# Reviewing a minibinder against an Intrasporangiaceae DUF6318 protein

The starting design was a helical, 90-residue minibinder set against the strands and loops of a DUF6318 domain-containing protein from Intrasporangiaceae.

Target: MQIPEAARAHTEAGAEAFVKFYMETANRAWVEPNATLLPPLSDSGCLSCQEIQKTAVALVRDGQHYESSPVTVTRVAAFDGAPKGQQYVRLFMTQHRVNVVDTAGKVVLTDPKQSLARTAGVIWKETSWRMYGIAD

Starting design: NKGPVEELVEELEAEDGESAIEAFFKFKKKIENMDLDELQKDKKKVKKIKKIIEKFSKLFNEAKTEEQAKQLLKELKKELKKILGLKIEN

Predicted complex (target, then binder):
């Protein structure tokens, strides 16, 4: 697992860095595509993680991929209130207008451009963060 | 004409870009930093406020969508207004 040093700290800043890294890894999972990248970063109880993972699985299965990274994290901000051992992070992203293509280069869908705001919850497990949930 | 607790409840809402979860936990921190027993003489009201805040802490931690969180924030504000005798606009 290639979690950056900044994202391995058990601090608010570490949680913020982890959420950024999670989304960068989701981009990779969708662009390569590669369905093995996200599960090690995800808690087994994270339903939103399962949906993000299903997209990577479907891209691999169908021979499709995103032509470039579909999301850019524009801001993260940790905030209090999560249950013990967890941290909330407010997550702002730009979703870019990006094609999904098949092996022949045919465009099968195009994401719309939009601004997104989400609330991420991460959980600390002994030595590292895991994504626990992303709420819209 | 309103006290500090009543003003804080009236101001309870999410700002632009802020989730309802975030707004609630900011509000909870503000209430916990108040000397509620000094500011609200009716000790039954203080107990009710503390209990409702703890109940909603659990509910907000369980919310799965922003829409659910927004509904929780609306309901919390209504219940707190009822306890404090403030006008409920619905």
């Amino acid at each position: 697992m290639q979690i950056p040093e900044a994202a391995r700290a058990h601090t608010e800043a570490g949680a913020e860095a982890f959420v950024k890294f999670y989304m960068e890894t989701a981009n990779r999972a969708w662009v390569e595509p590669n369905a093995t990248l996200l599960p090690p970063l995800s808690d087994s109880g994270c339903l939103s993680c399962q949906e993000i993972q299903k997209t990577a699985v479907a891209l691999v299965r169908d021979g499709q991929h995103y032509e470039s990274s579909p999301v850019t994290v524009t801001r993260v901000a940790a905030f209090d209130g999560a249950p013990k051992g967890q941290q909330y992070v407010r997550l702002f992203m730009t979703q870019h207008r990006v094609n999904v293509v098949d092996t022949a280069g045919k465009v099968v869908l195009t994401d719309p451009k939009q601004s997104l705001a989400r609330t991420a919850g991460v959980i600390w497990k002994e030595t590292s963060w895991r994504m626990y949930g992303i709420a819209d | 004409n309103k006290g500090p607790v009543e003003e804080l409840v009236e101001e309870l809402e999410a700002e632009d870009g802020e989730s309802a979860i975030e707004a609630f936990f900011k509000f909870k921190k503000k209430i916990e930093n108040m000397d509620l027993d000094e500011l609200q003489k009716d000790k039954k009201k203080v107990k009710k406020i503390k209990k409702i805040i703890e109940k909603f802490s659990k509910l907000f931690n369980e919310a799965k969508t922003e829409e659910q969180a927004k509904q929780l924030l609306k309901e919390l504000k209504k219940e707190l207004k009822k306890i404090l005798g403030l006008k409920i606009e619905n």

All structures were computed, and each outcome came from comparing modelled interfaces rather than from measurement.

The binder's helix 2 supplied most of the contact. Its Ile21, Glu22 and Phe25 lay against a patch formed by the target's Phe79, Asp80, Gly81 and Tyr88, and its Lys29 paired with Asp80. Elsewhere on the binder, loop residues Gly17 and Ser19 met target Arg90, Asn61 in helix 3 hydrogen-bonded to target Gly81 and Tyr88, and Glu66 in helix 4 reached target Asp136. Each step was compared with the baseline, the best design up to that point.

## 1. K29E

K29E made the design a much poorer predicted binder. The binder's Lys29 had formed a salt bridge with target Asp80, and the variant had no reliable placement on the target. Glutamate probably replaced an attraction with repulsion between two acids.

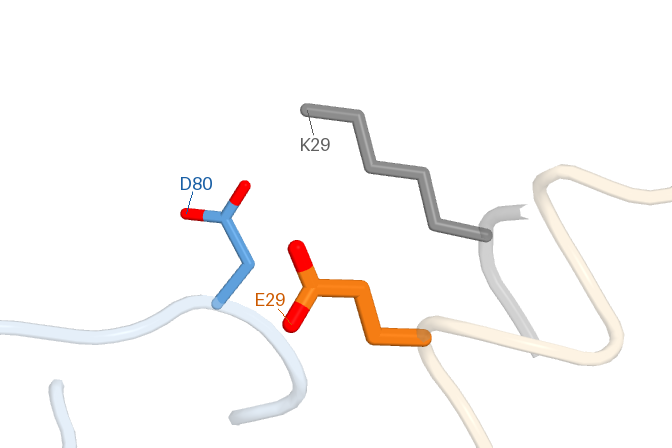
K29E beside target Asp80, with the old side chain gray, the new one orange and the target's residues blue. Dashes in these pictures mark polar contacts in a single prediction; some don't hold up in repeat predictions, and the text doesn't count them.

## 2. E22V

With E22V, the design was a far poorer predicted binder. Glu22 in helix 2 had rested against target Phe79, whereas the valine variant could not be placed with confidence. Valine is more hydrophobic, but it is also shorter and less suited to helices, either of which could have mattered.

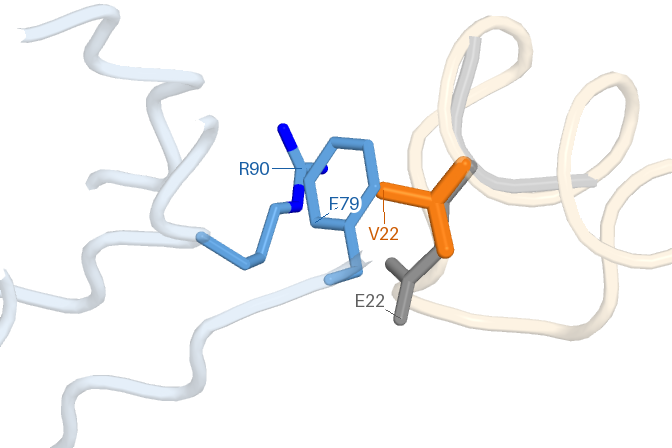
E22V overlaid on the baseline pose, with target Phe79 and Arg90.

## 3. F25V and K64L

Together, F25V and K64L gave a much poorer predicted binder. The binder's Phe25 had covered target Asp80, Gly81 and Tyr88, while loop residue Lys64 only grazed target Ala135. No dependable pose remained. Losing the broad aromatic ring was a plausible cause, but this step could not separate the substitutions.

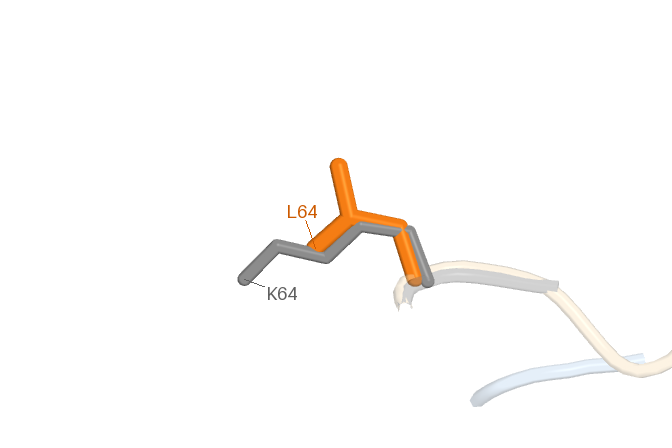
K64L overlaid on the baseline pose, with no target residue close enough to draw.

## 4. F60L and E66D

A far poorer predicted binder resulted from F60L with E66D, and its position on the target was uncertain. Phe60 in helix 3 had only brushed target Tyr88, and the binder's Glu66 had shared a backbone-to-backbone hydrogen bond with target Asp136. Aspartate can offer the same backbone groups, so the contacts did not explain this loss.

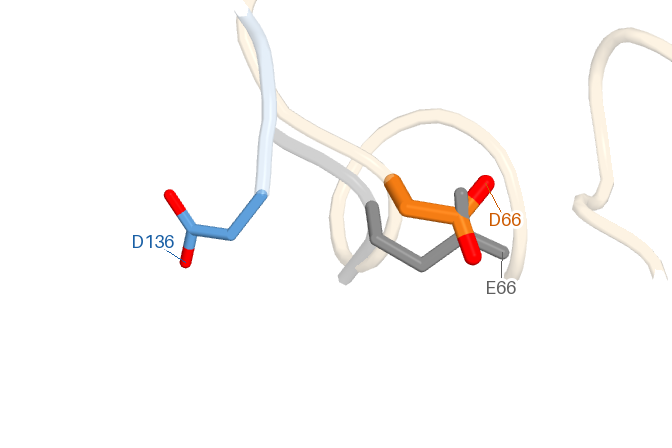
E66D overlaid on the baseline pose, with target Asp136.

## 5. K64L

K64L alone produced a much poorer predicted binder, with no settled pose. The lysine's marginal contact with target Ala135 hardly accounted for that; perhaps leucine altered the binder's loop between helices 3 and 4. This substitution could therefore have caused the loss in step 3 by itself.

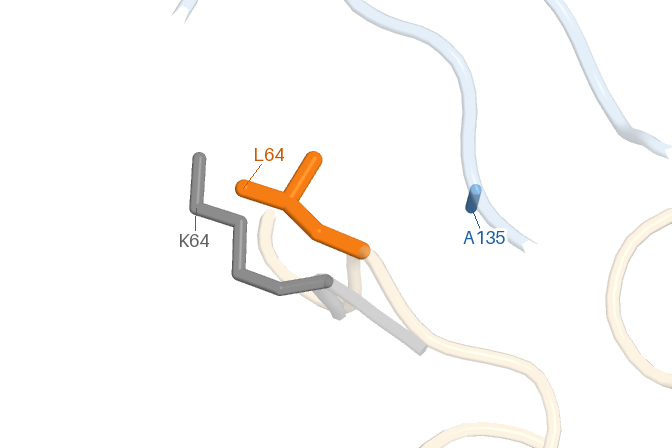
K64L overlaid on the baseline pose, with target Ala135.

## 6. G17W

After G17W, the design was a far poorer predicted binder. The backbone of the binder's Gly17 had hydrogen-bonded to target Arg90, but the variant lacked a credible placement. Glycine allows close approach and unusual backbone angles, and the bulky tryptophan may have denied the loop both.

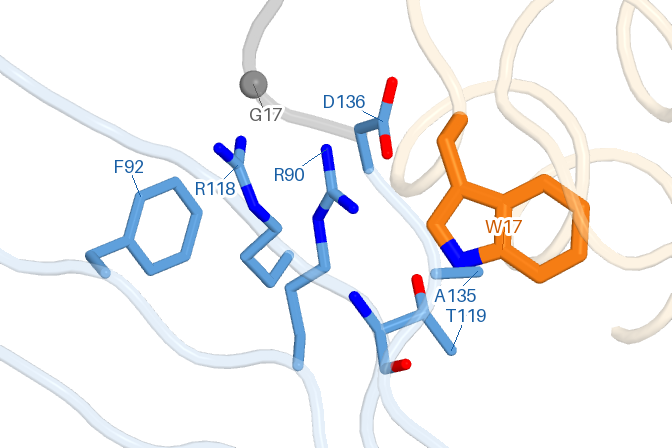
G17W overlaid on the baseline pose, with target residues including Arg90, Phe92 and Thr119.

## 7. S19G and E22R

Combining S19G and E22R yielded a much poorer predicted binder, whose pose was unresolved. In the baseline, Ser19 had leaned on target Arg90 and Glu22 on target Phe79. Glycine may have loosened the loop, and arginine may have been repelled by Arg90, but their effects were confounded.

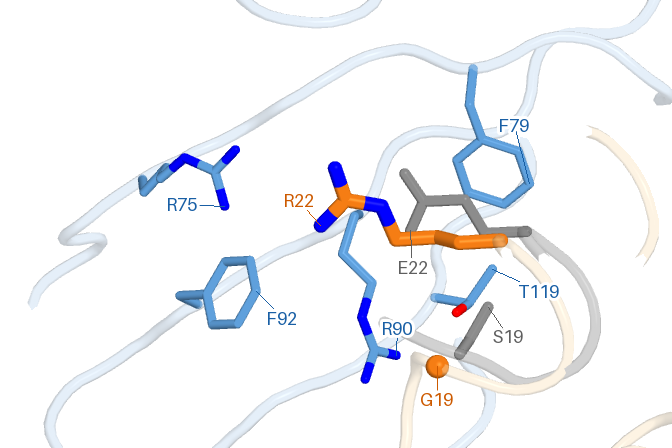
S19G and E22R overlaid on the baseline pose, with target residues including Phe79 and Arg90.

## 8. K29R

The K29R variant was a far poorer predicted binder. It kept the positive charge that had paired the binder's Lys29 with target Asp80, yet had no trustworthy pose. Taken with step 1, this suggested that charge was not enough, and that lysine's size or hydrogen-bonding geometry also mattered.

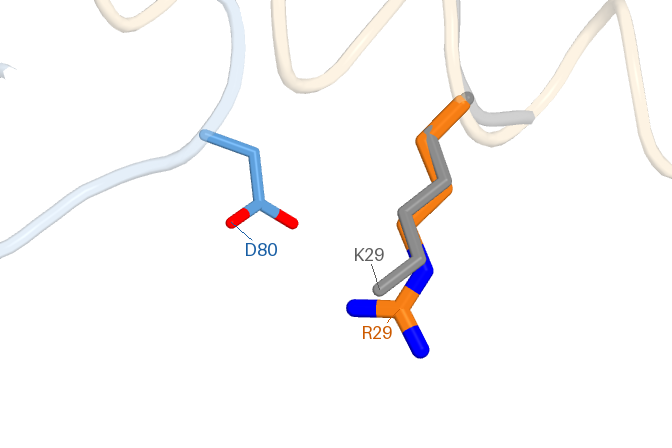
K29R overlaid on the baseline pose, with target Asp80.

## 9. E22R

On its own, E22R made a much poorer predicted binder, so S19G was not needed for the loss in step 7. Where the binder's Glu22 had lain against target Phe79, arginine left the arrangement uncertain. Neutral valine had also fared badly, which pointed to something glutamate supplied, possibly a negative charge near target Arg90.

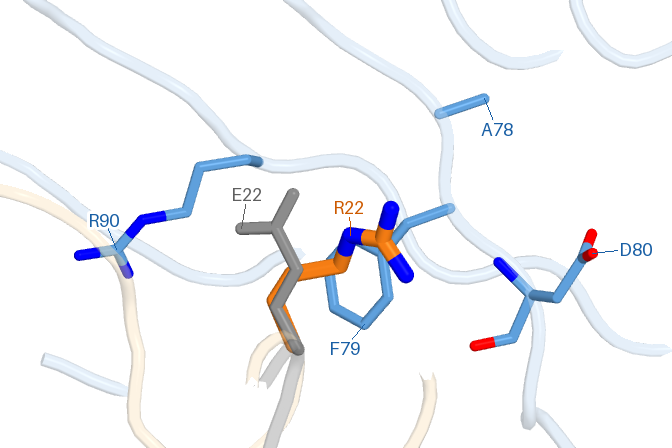
E22R overlaid on the baseline pose, with target Ala78, Phe79, Asp80 and Arg90.

## 10. G17N and K29E

Pairing G17N with K29E left a far poorer predicted binder. Neither the backbone bond from binder Gly17 to target Arg90 nor the salt bridge from binder position 29 to target Asp80 could be assessed, as the pose was unreliable. K29E had already done comparable damage alone, so asparagine's effect stayed unknown.

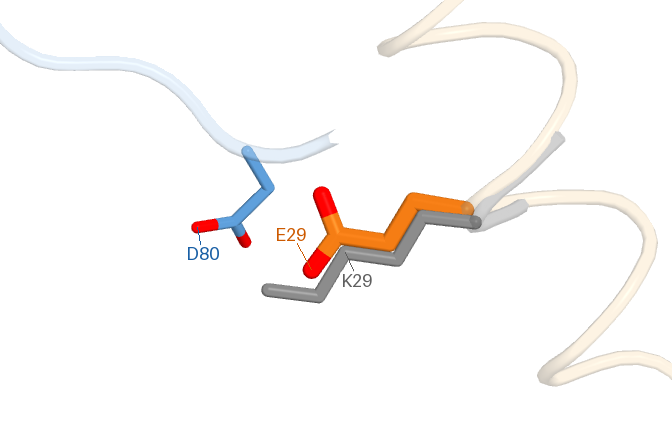
K29E overlaid on the baseline pose, with target Asp80.

## 11. E22M and E66R

E22M with E66R was a much poorer predicted binder, without a convincing pose. The two binder glutamates had touched target Phe79 and bonded to the backbone of target Asp136, respectively. Methionine can pack well against aromatic rings but lacks glutamate's charge. That fitted the earlier losses at position 22, although E66R could equally have contributed.

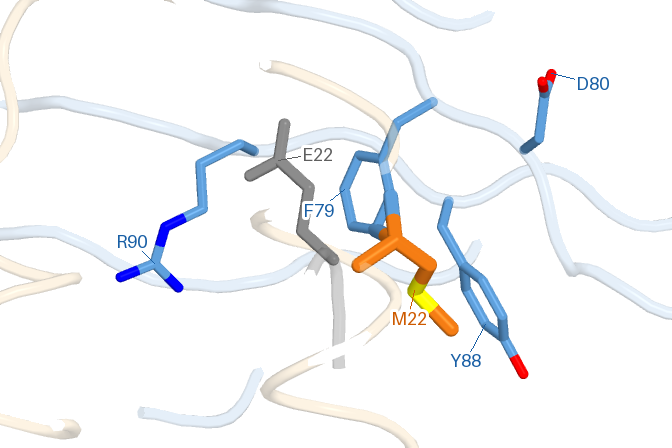
E22M with target Phe79, Asp80, Tyr88 and Arg90.

## 12. F25K

Introducing F25K gave a far poorer predicted binder. The binder's Phe25 had spanned target Asp80, Gly81 and Tyr88, and with lysine no clear pose emerged. A flexible, charged chain probably could not replace a flat ring over the exposed glycine backbone and the tyrosine, even with an aspartate nearby.

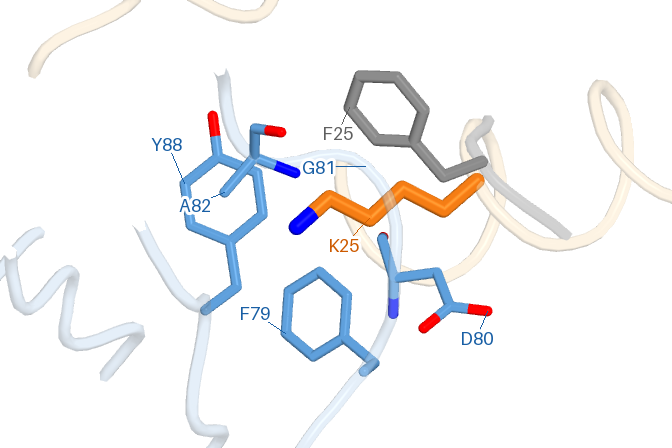
F25K overlaid on the baseline pose, with target residues including Asp80, Gly81 and Tyr88.

## 13. N61Y

N61Y turned the baseline into a much poorer predicted binder. Asn61 in helix 3 had hydrogen-bonded to the target's Gly81 backbone and to Tyr88 while nestling against Pro83. The variant's placement was doubtful. Tyrosine was probably too large for this spot and unable to reproduce both bonds of the compact amide.

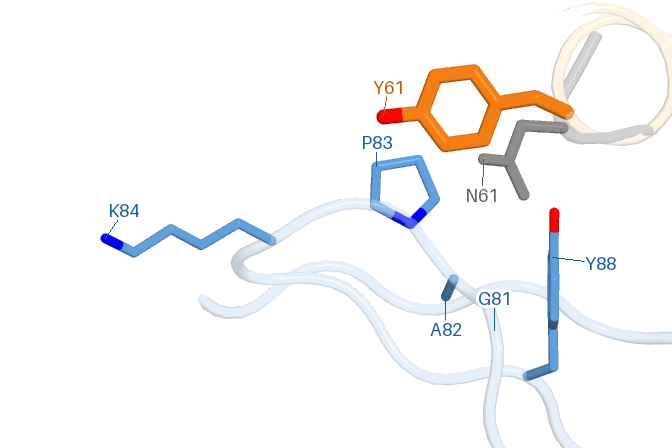
N61Y overlaid on the baseline pose, with target residues including Gly81, Pro83 and Tyr88.

## 14. A69F and L76F

With A69F and L76F, the design was a much better predicted binder and became the baseline. Neither helix 4 position had made steady contact with the target. Phe69 now lay against the target's strand residues Thr119 and Ala135, while Phe76 still made no consistent contact. The binder's unchanged Glu22 also gained packing and a salt bridge with target Arg90.

The ring at position 69 plausibly covered a surface that alanine was too short to reach, since threonine and alanine both offer methyl groups to pack against. Phe76 might have helped through the binder's own fold, however, and neither substitution was tested alone.

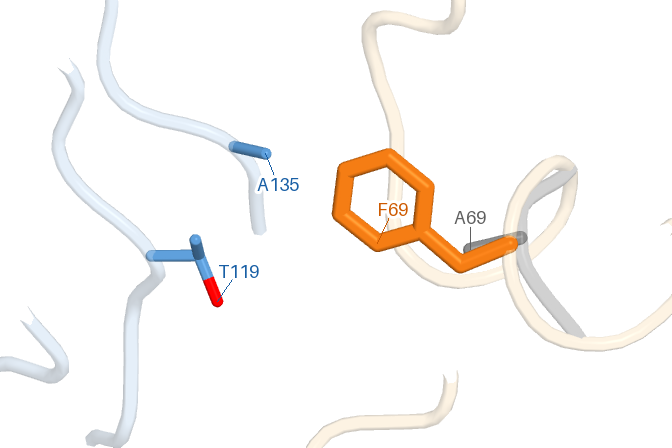
A69F with target Thr119 and Ala135.

## 15. T65S

T65S gave a better predicted binder and was carried forward with both phenylalanines. Thr65, in the binder's loop before helix 4, had skimmed target Ala135; serine lightly touched both Ala135 and Asp136. Dropping a methyl group while keeping the hydroxyl may have eased the fit, though such faint contacts did not establish a cause.

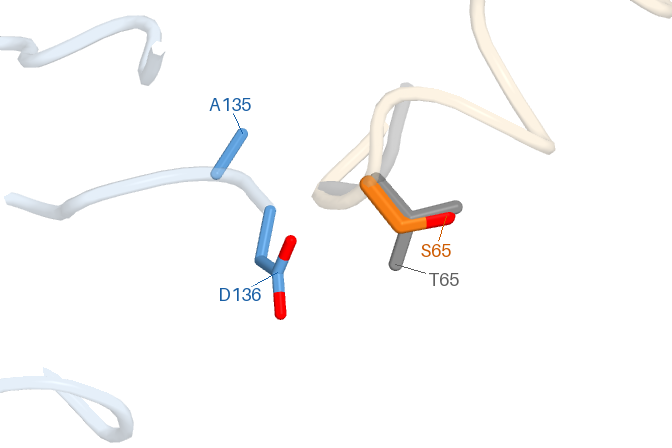
T65S with target Ala135 and Asp136.

## 16. F60W and K64L

Adding F60W and K64L to this baseline produced a far poorer predicted binder that could not be positioned reliably. The binder's Phe60 had been at the fringe of target Tyr88, and Lys64 at the fringe of Ala135 and Asp136. K64L had been harmful alone in the starting design, so the loss could not be pinned on tryptophan.

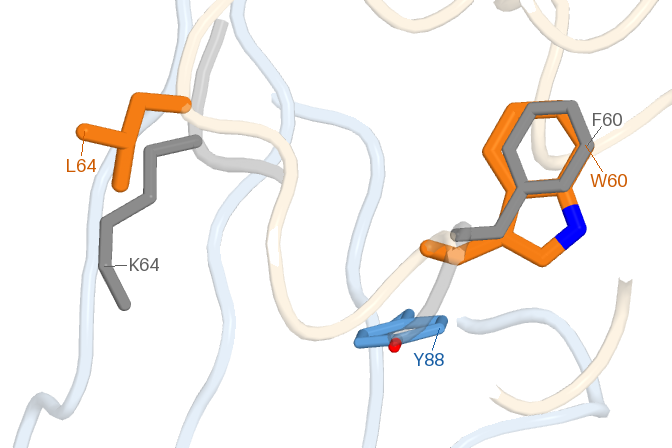
F60W and K64L with target Tyr88.

## 17. F25V

F25V, this time alone, made a much poorer predicted binder. The binder's Phe25 had still covered target Asp80, Gly81 and Tyr88, and the valine variant had no well-defined pose. Since neither valine nor lysine served here, the ring's broad, flat shape appeared to matter beyond hydrophobicity alone.

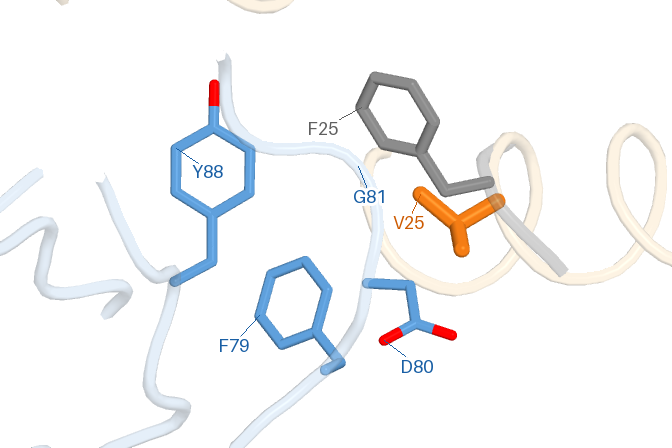
F25V overlaid on the baseline pose, with target Phe79, Asp80, Gly81 and Tyr88.

## What the predictions favor

The best design came from step 15 and carried T65S, A69F and L76F. It was a much better predicted binder than the start, with a confidently modelled interface.

Final design: NKGPVEELVEELEAEDGESAIEAFFKFKKKIENMDLDELQKDKKKVKKIKKIIEKFSKLFNEAKSEEQFKQLLKEFKKELKKILGLKIEN

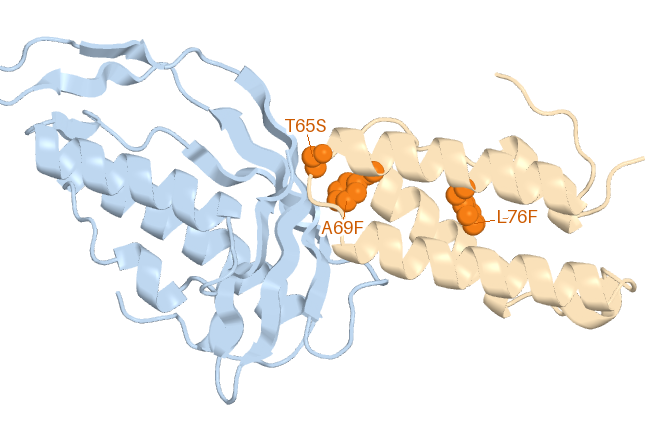
The final complex, with the target pale blue, the binder pale orange and the side chains that differ from the start as orange spheres.

The predictions favored an aromatic ring at binder position 25 over target Asp80, Gly81 and Tyr88, with the untested Ile21 alongside on Phe79 and Tyr88. Around this patch they favored specific polar partners from the binder: Glu22 for target Arg90, Lys29 for Asp80, and the small amide of Asn61 for Gly81 and Tyr88. The binder's Gly17 and Ser19 also met Arg90, and its Glu66 held Asp136 through a backbone bond and packing.

At the target's Thr119 and Ala135, the favored arrangement was a large hydrophobic side chain from binder position 69, seen only together with Phe76, and a small serine nearby at 65.

The models argued against bulk at binder positions 17 and 61, giving up the acid at 22 or the ring at 25, and replacing Lys29 even with arginine. Leucine at 64 was also disfavored, a reminder that a residue with little target contact is not necessarily free to change.